Engineer: The target is a DUF4268 domain-containing protein from Verrucomicrobiota, possibly just one domain of it: MKKVFPLVSERHKPARLVEQIKGEVKKYLKRERNKSLPDDHDYWGFNCRLGQESGSAKVCHEKEIGKSLDHALAEGWKAIYLEILVEPRKRRSK

The starting nanobody, numbered sequentially along its chain, is: QVQLVESGGGLVQAGDSLRLSCAASGRTSSYGTTGWFRQALGKEREFVAVILLRLGLAYYTDSVKGRFTISRDNAKNTVYLQMNSLKPEDTAVYYCARSNSDTVDFDNPEGEFNYWGQGTQVTVSS

Folding the sequences together gives this model.
């Protein structure tokens, strides 16, 4: 996923738009986690970046996307760039 | 239905500037997006730039950042692409396209666009 989401809309307040983005992210992550894994891999991992635009986007953990969206709302951002790259990963041995 | 007509293409030398125009007619609105795409001979069409018509926010592919500027005039239903410091690699047919979605999807940028212009040729000689 590499998308820009507006936080300004004629029909919805920014807080409503943020909740819609959270819902889309949750659905995306769930769908990607349920895909068949390549051989020799244990789970699907995610490399996420979030910012006002792609060039200024910062690394964030997929668990922290919701908090980062709430921060963008509080800071009055007009739009959000969200990047979620999916990769197969292996668990480390304990 | 929306019709899009590009203009402003031509033959220029490396380092020159050109300004492309995309005039929209028909049932237009102040929301959605307008983008520029280009197709070089023998290559797939690629994303160049997009503007959110309501917000006026613009996004660019990496190879044109700092050289190209997309802008809009909503009163004229027209979007512009100012192309500065042109390189031979910028040679292509340039298409404008319009989407009803305010969301920009960089993984499949063409898939969001419902209306396409006929294209205008830009040729940059060395």
């Amino acid at each position: 996923m590499k998308k820009v989401f507006p936080l300004v809309s004629e029909r919805h307040k920014p807080a409503r738009l943020v909740e819609q983005i959270k819902g889309e992210v949750k659905k995306y992550l769930k769908r990607e986690r349920n895909k068949s894994l390549p051989d020799d891999h244990d789970y699907w991992g995610f490399n996420c970046r979030l910012g006002q635009e792609s060039g200024s986007a910062k690394v964030c953990h997929e668990k922290e996307i919701g908090k980062s969206l709430d921060h963008a709302l509080a800071e009055g951002w007009k739009a959000i760039y969200l990047e979620i790259l999916v990769e197969p990963r292996k668990r480390r041995s304990k | 239905q929306v019709q899009l007509v590009e203009s402003g293409g031509g033959l220029v030398q490396a380092g020159d500037s050109l300004r492309l125009s995309c005039a929209a007619s028909g049932r237009t609105s102040s929301y959605g997006t307008t983008g520029w795409f280009r197709q070089a001979l023998g290559k797939e069409r690629e994303f160049v730039a997009v503007i959110l018509l309501r917000l006026g926010l613009a996004y660019y592919t990496d190879s044109v950042k700092g050289r190209f500027t997309i802008s809009r005039d909503n009163a004229k239903n027209t979007v512009y692409l100012q192309m500065n410091s042109l390189k031979p690699e910028d040679t292509a047919v340039y298409y404008c396209a319009r989407s009803n979605s305010d969301t920009v999807d960089f993984d499949n940028p063409e898939g969001e666009f419902n209306y396409w212009g006929q294209g205008t040729q830009v040729t940059v000689s060395s």

Analyst: All structures and binding changes here are computed predictions, not experimental observations.

Engineer: The first trial changes the binder's CDR3, with T to Y at position 103 and F to E at position 106. What happens?

Analyst: The pair is computed to be strongly unfavorable. In the starting design, T103 rests against the target's F5, while F106 forms a backbone hydrogen bond with target K2 and packs against K2, V4 and Y81. The variant has no reliable bound structure. Replacing a well-packed ring with a charge is plausibly costly, though the bulkier Y103 may contribute.

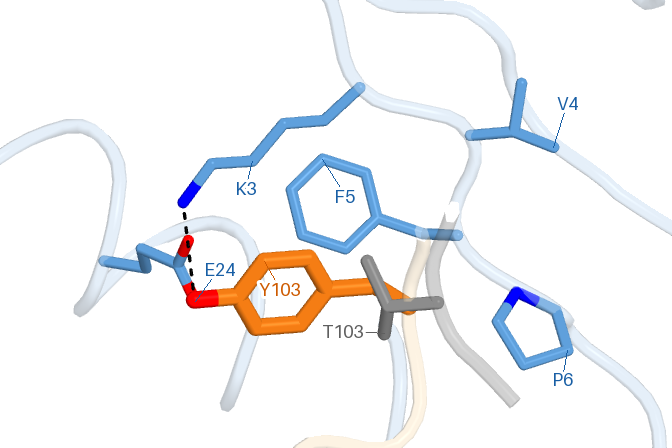
T to Y at position 103 near target K3, V4, F5, P6 and E24, with the old side chain gray, the new one orange and target residues blue. Only one of the repeated predictions is pictured each time, with dashes for its possible hydrogen bonds; the description keeps to bonds found in a majority of the models.

Engineer: What about S to F at position 29 in CDR1, with E to D at position 110 in CDR3?

Analyst: These mutations are expected to hurt considerably. Neither position holds a steady contact with the target before or after, and the binder's Y59 even gains one with target E53. The contacts don't explain the loss.

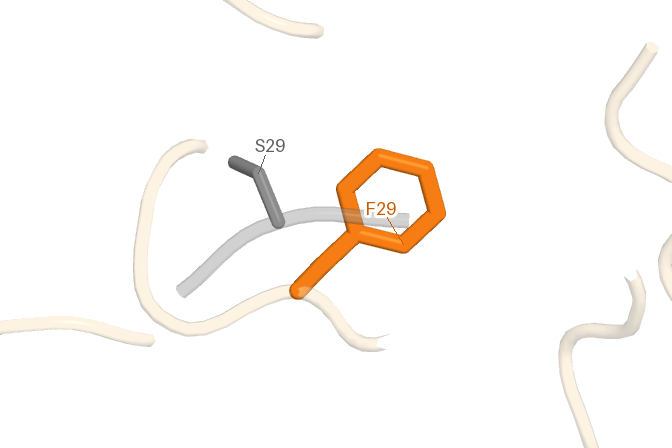
S to F at position 29, with the old binder overlaid on the new pose and no target residue near enough to draw.

Engineer: Next is S to G at position 99 and T to I at position 103, both in CDR3.

Analyst: That is computed to be favorable, so this design becomes the template, carrying both mutations forward. Position 99 makes no lasting target contact either way. I103 lies against target F5 as threonine did, and the binder's R54 now reaches target E10. Isoleucine keeps threonine's strand-friendly branching and offers the ring more hydrocarbon, which may be the benefit, but G99 could also matter.

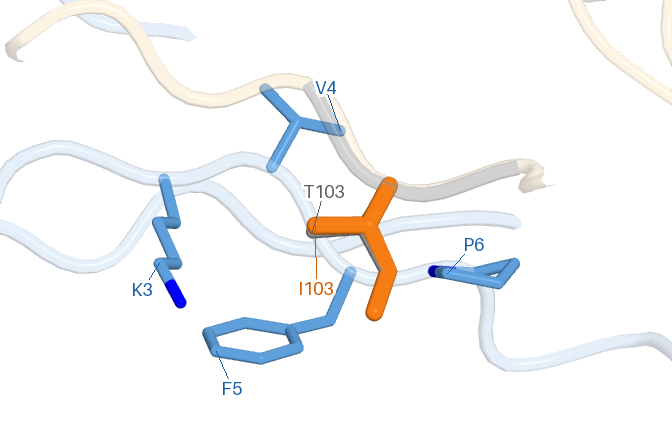
T to I at position 103 beside target K3, V4, F5 and P6.

Engineer: How does the template take D to A at position 102 with F to R at position 106?

Analyst: The change is expected to hurt badly. The template's D102 sits against target P6, and F106 against K2, V4 and Y81, but the variant cannot be placed with confidence. Arginine would bring a positive charge beside the target's lysine and remove the ring, a likely problem, though A102's share is unknown.

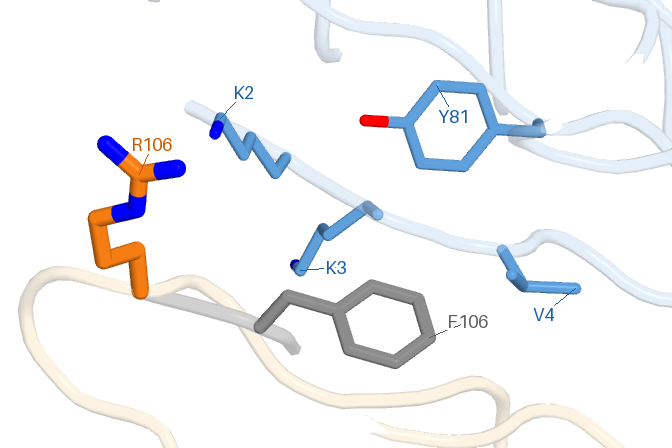
F to R at position 106 with target K2, K3, V4 and Y81.

Engineer: And L to I at position 52 in CDR2, with D to E at position 107 in CDR3?

Analyst: Together they are expected to help, and both enter the template. I52 just grazes target V4, where leucine had no steady contact. E107 still packs against target M1 and K2 and hydrogen-bonds to the backbone of M1, but loses aspartate's bond to the backbone of K2. These small shifts don't clearly account for the gain.

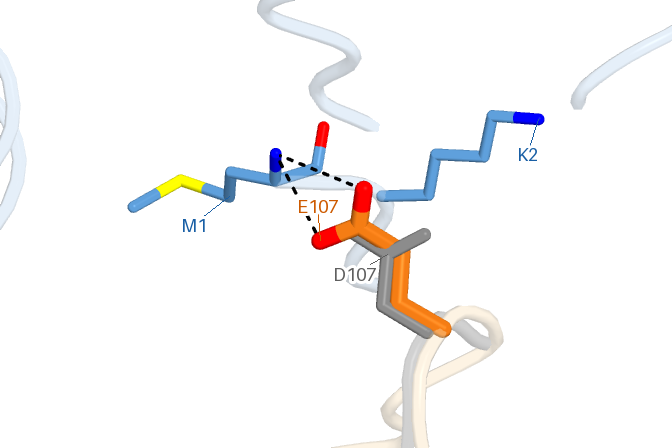
D to E at position 107 next to target M1 and K2.

Engineer: Suppose we take D to N at position 102 and F to Y at position 106.

Analyst: That combination is computed to be highly unfavorable. N102 stays on target P6. Y106 keeps the backbone bond and the packing with K2 and Y81, but no longer touches V4. The binder's L57 also loses target K78, and I103 loses F5. The added hydroxyl may fit poorly, or removing the charge at 102 may matter.

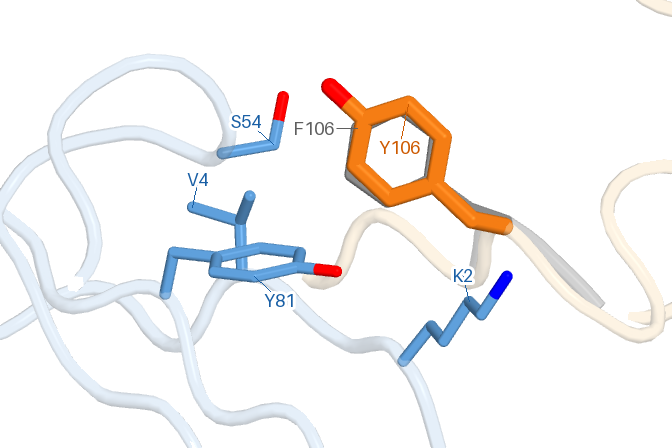
F to Y at position 106 among target K2, V4, S54 and Y81.

Engineer: What if F to Y at position 106 comes with L to G at position 55 in CDR2?

Analyst: A large unfavorable change is computed. The template's L55 packs against target loop residues V8 and K78, and glycine, lacking a side chain, loses both. Y106 retains all of phenylalanine's contacts this time, and I103 adds one with target K3. The missing leucine is a plausible cause, but tyrosine remains suspect too.

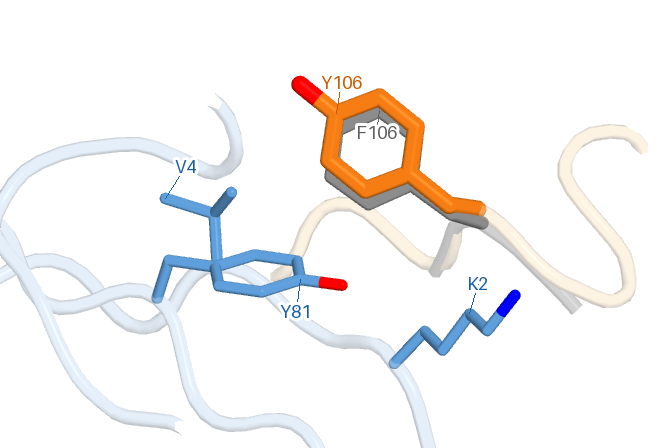
F to Y at position 106 with target K2, V4 and Y81.

Engineer: Now consider Y to T at position 59 in CDR2, and E to Q at position 107.

Analyst: They are expected to hurt substantially. In the template, Y59 lies against target V4 and E53, and E107 holds M1 and K2. No dependable complex emerges for the variant. Threonine probably lacks the ring's reach, and glutamine gives up a negative charge near the target's lysine-rich beginning. Either could be responsible.

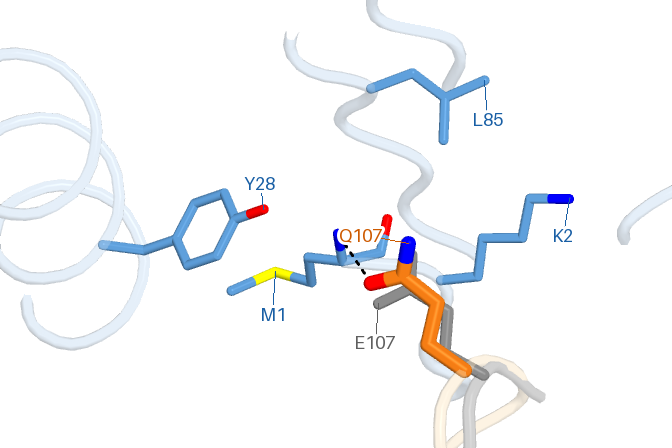
E to Q at position 107 with target M1, K2, Y28 and L85.

Engineer: How about Y to G at position 59 with V to Y at position 104 in CDR3?

Analyst: This trial is computed to be very unfavorable. The template's V104 packs on target V4 and bonds to it backbone to backbone, like a neighboring strand in a sheet. Y59 touches that same valine, so both mutations alter its surroundings. The variant's placement is too uncertain to show what takes over.

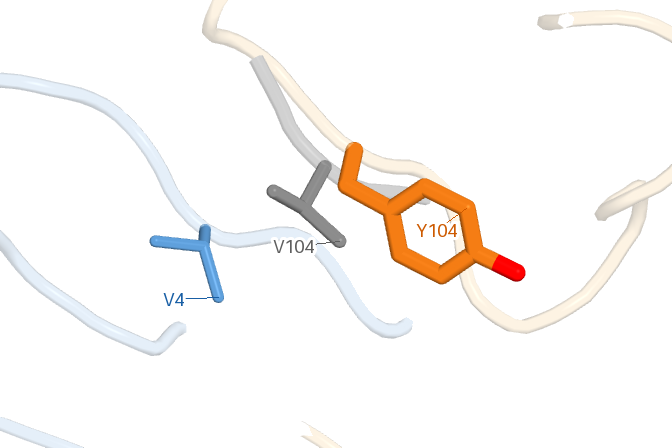
V to Y at position 104 beside target V4.

Engineer: Take Y to S at position 31 in CDR1, plus Y to R at position 59.

Analyst: The pair is expected to hurt a great deal. S31 gives up tyrosine's contact with target R11. R59 stays against target E53 and hydrogen-bonds to the backbone of Q52, but leaves V4, while L57 loses target K78. The new polar bond seemingly cannot make up for the lost packing.

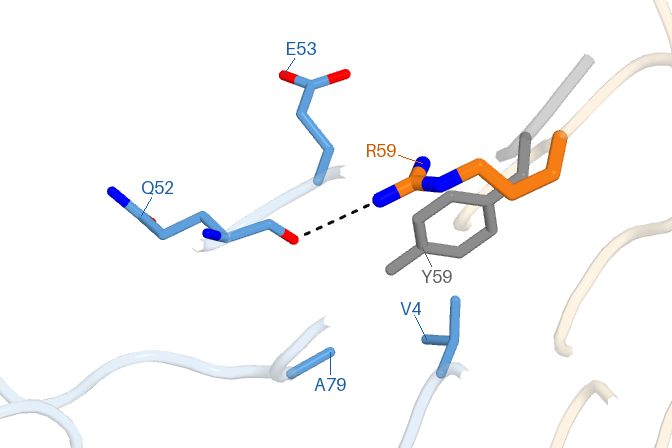
Y to R at position 59 with target V4, Q52, E53 and A79.

Engineer: What comes of V to R at position 104 and E to Q at position 107?

Analyst: The result is computed to be sharply unfavorable. Valine's contacts with target V4 and glutamate's with M1 and K2 give way to a structure too uncertain to read. Both mutations make CDR3 more positive, which probably suits a strand carrying K2 and K3 poorly.

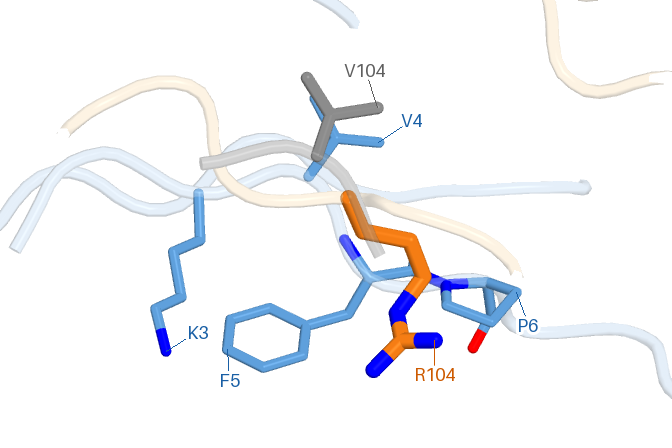
V to R at position 104, overlaid on the earlier design's pose, with target K3, V4, F5 and P6.

Engineer: And Y to S at position 31, paired with R to H at position 54 in CDR2?

Analyst: This is expected to help, and the template takes on both mutations. S31 again loses target R11. Where R54 rested against target E10, H54 hydrogen-bonds to the backbone of V8, and the binder's S30 gains a hydrogen bond to E10. Smaller side chains may let these loops meet more neatly. Since S31 is tolerated here, R59 looks the likelier culprit in their earlier pairing.

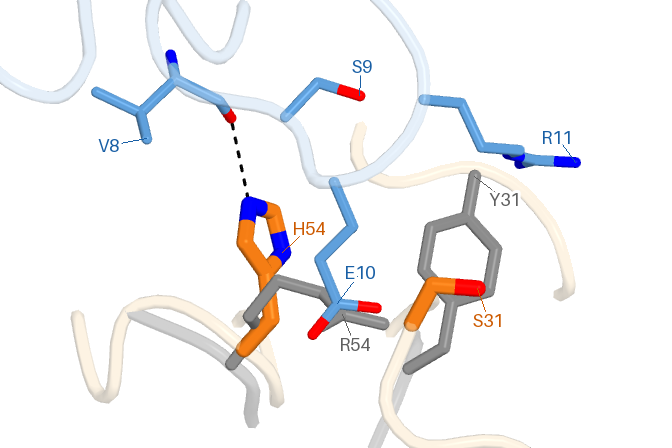
R to H at position 54 and Y to S at position 31 near target V8, S9, E10 and R11.

Engineer: Next come Y to D at position 59 and V to Y at position 104.

Analyst: They are computed to be heavily unfavorable. D59 has no stable target contact, and Y104 keeps only its backbone bond, so neither packs on target V4 any longer. L57 loses target K78, although E107 gains a bond to the backbone of K2. Backbone pairing apparently isn't enough without nonpolar packing around V4.

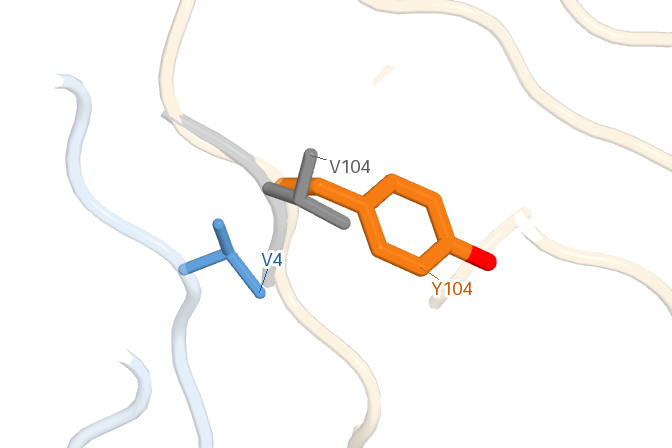
V to Y at position 104 shown with target V4.

Engineer: What about L to F at position 55 and F to W at position 106?

Analyst: Enlarging both is expected to hurt severely. The template sets L55 against target V8 and K78, and F106 against K2, V4 and Y81, whereas the variant has no trustworthy arrangement. Both residues remain hydrophobic, so shape or crowding at either site may be the issue.

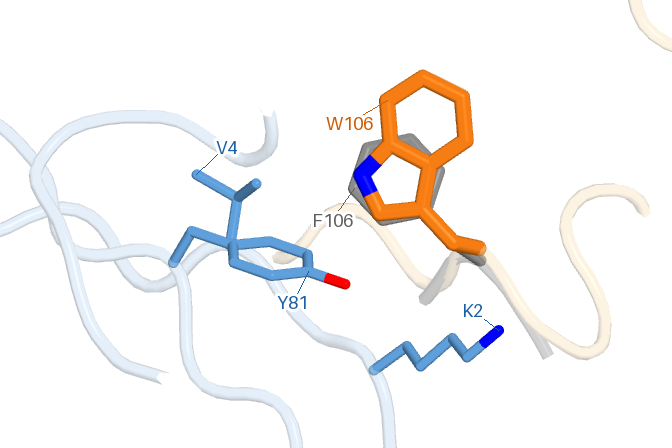
F to W at position 106 near target K2, V4 and Y81.

Engineer: Consider L to Y at position 57 in CDR2, with V to L at position 104.

Analyst: These are computed to be markedly unfavorable. Y57 keeps target K78 and adds A79, L104 preserves the backbone bond and packing with V4, and H54 gains packing on V8. The contacts offer no explanation. Leucine's lower preference for strands than valine's is one possibility.

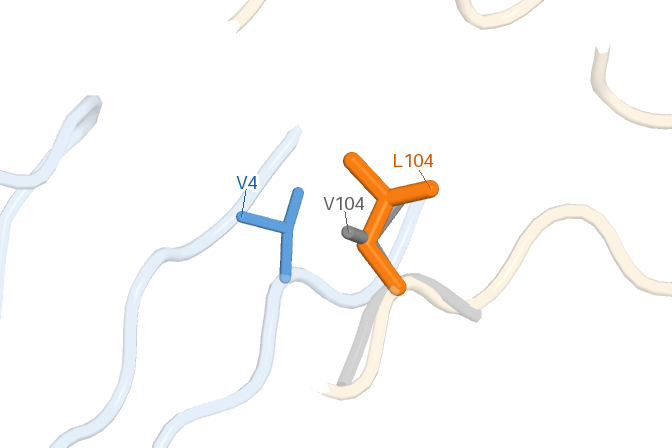
V to L at position 104 next to target V4.

Engineer: How do E to D at position 107 and F to Y at position 113, both in CDR3, compare?

Analyst: They are computed to be about neutral, so the template stays. D107 packs on target M1 and K2 as glutamate does, and regains the bond to K2's backbone. Position 113 has no steady target contact with either ring. Either acid seems acceptable at 107, hinting that I52 contributed to the earlier gain.

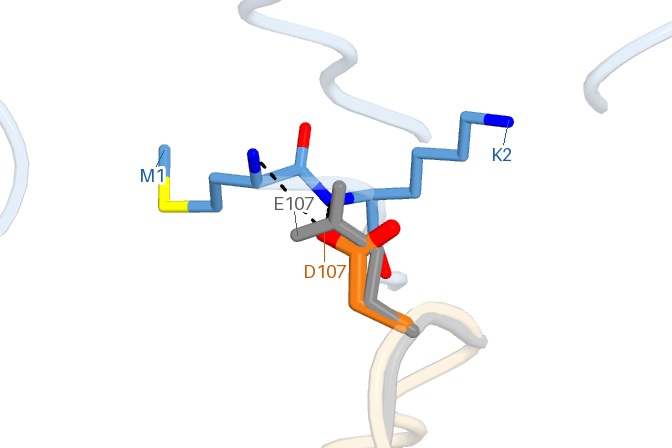
E to D at position 107 beside target M1 and K2.

Engineer: And D to N at position 102 with F to I at position 106?

Analyst: That is expected to hurt greatly. N102 remains on target P6, and I106 keeps the backbone bond and touches K2 and Y81, but misses V4. L55 gains target P6 and E107 bonds to K2's backbone, while L57 loses K78. Isoleucine may not fill the ring's space, though N102 cannot be cleared.

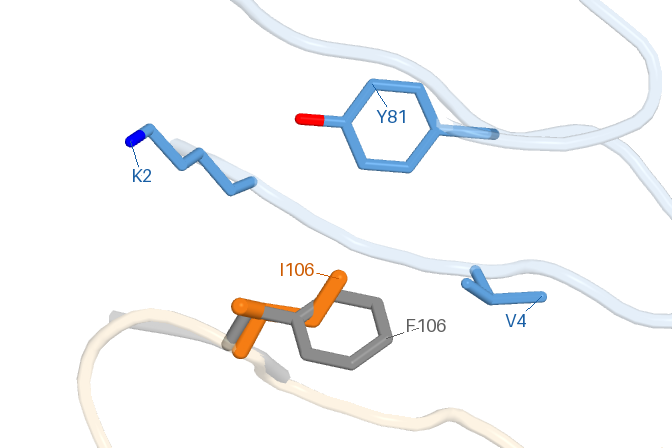
F to I at position 106 among target K2, V4 and Y81.

Engineer: Which design comes out best overall?

Analyst: The template carrying S31, I52, H54, G99, I103 and E107 has a confidently modelled interface and is predicted to bind far better than the start: QVQLVESGGGLVQAGDSLRLSCAASGRTSSSGTTGWFRQALGKEREFVAVIILHLGLAYYTDSVKGRFTISRDNAKNTVYLQMNSLKPEDTAVYYCARGNSDIVDFENPEGEFNYWGQGTQVTVSS

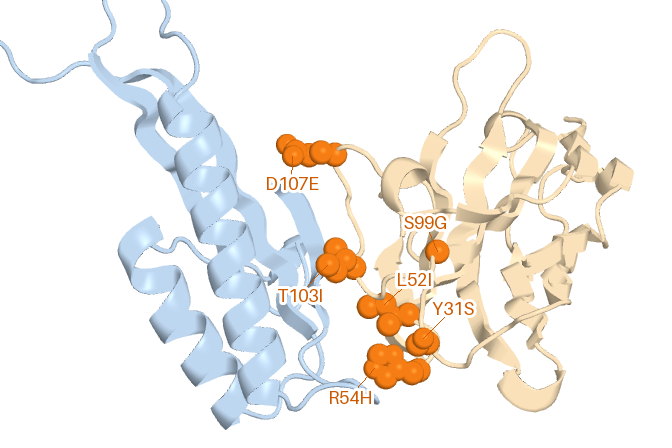
The final complex, with the target pale blue, the binder pale orange and side chains that differ from the start as orange spheres.

Engineer: So what does this target want from a binder?

Analyst: The predictions favor a CDR3 that pairs with the target's first strand, through backbone bonds from V104 to V4 and from F106 to K2. They favor a compact valine at 104, phenylalanine at 106 against target K2, V4 and Y81, and tyrosine at 59 against V4. Every variant replacing one of these is computed to be much worse, though each carries a second mutation, so individual blame is inferred.

Around that core, they favor nonpolar I103 on target F5 and K3, D102 on P6, and an acid at 107 by M1 and K2. D105 touches target K3 but is untested. At the target's loops, they favor leucines at 55 and 57 against K78, with L55 also on V8, and hydrogen bonds from H54 to V8's backbone and from S30 to E10.

They argue against stripping the packing around target V4, enlarging positions 104 or 106, and making CDR3 more positive. Extra contacts alone don't ensure better predicted binding.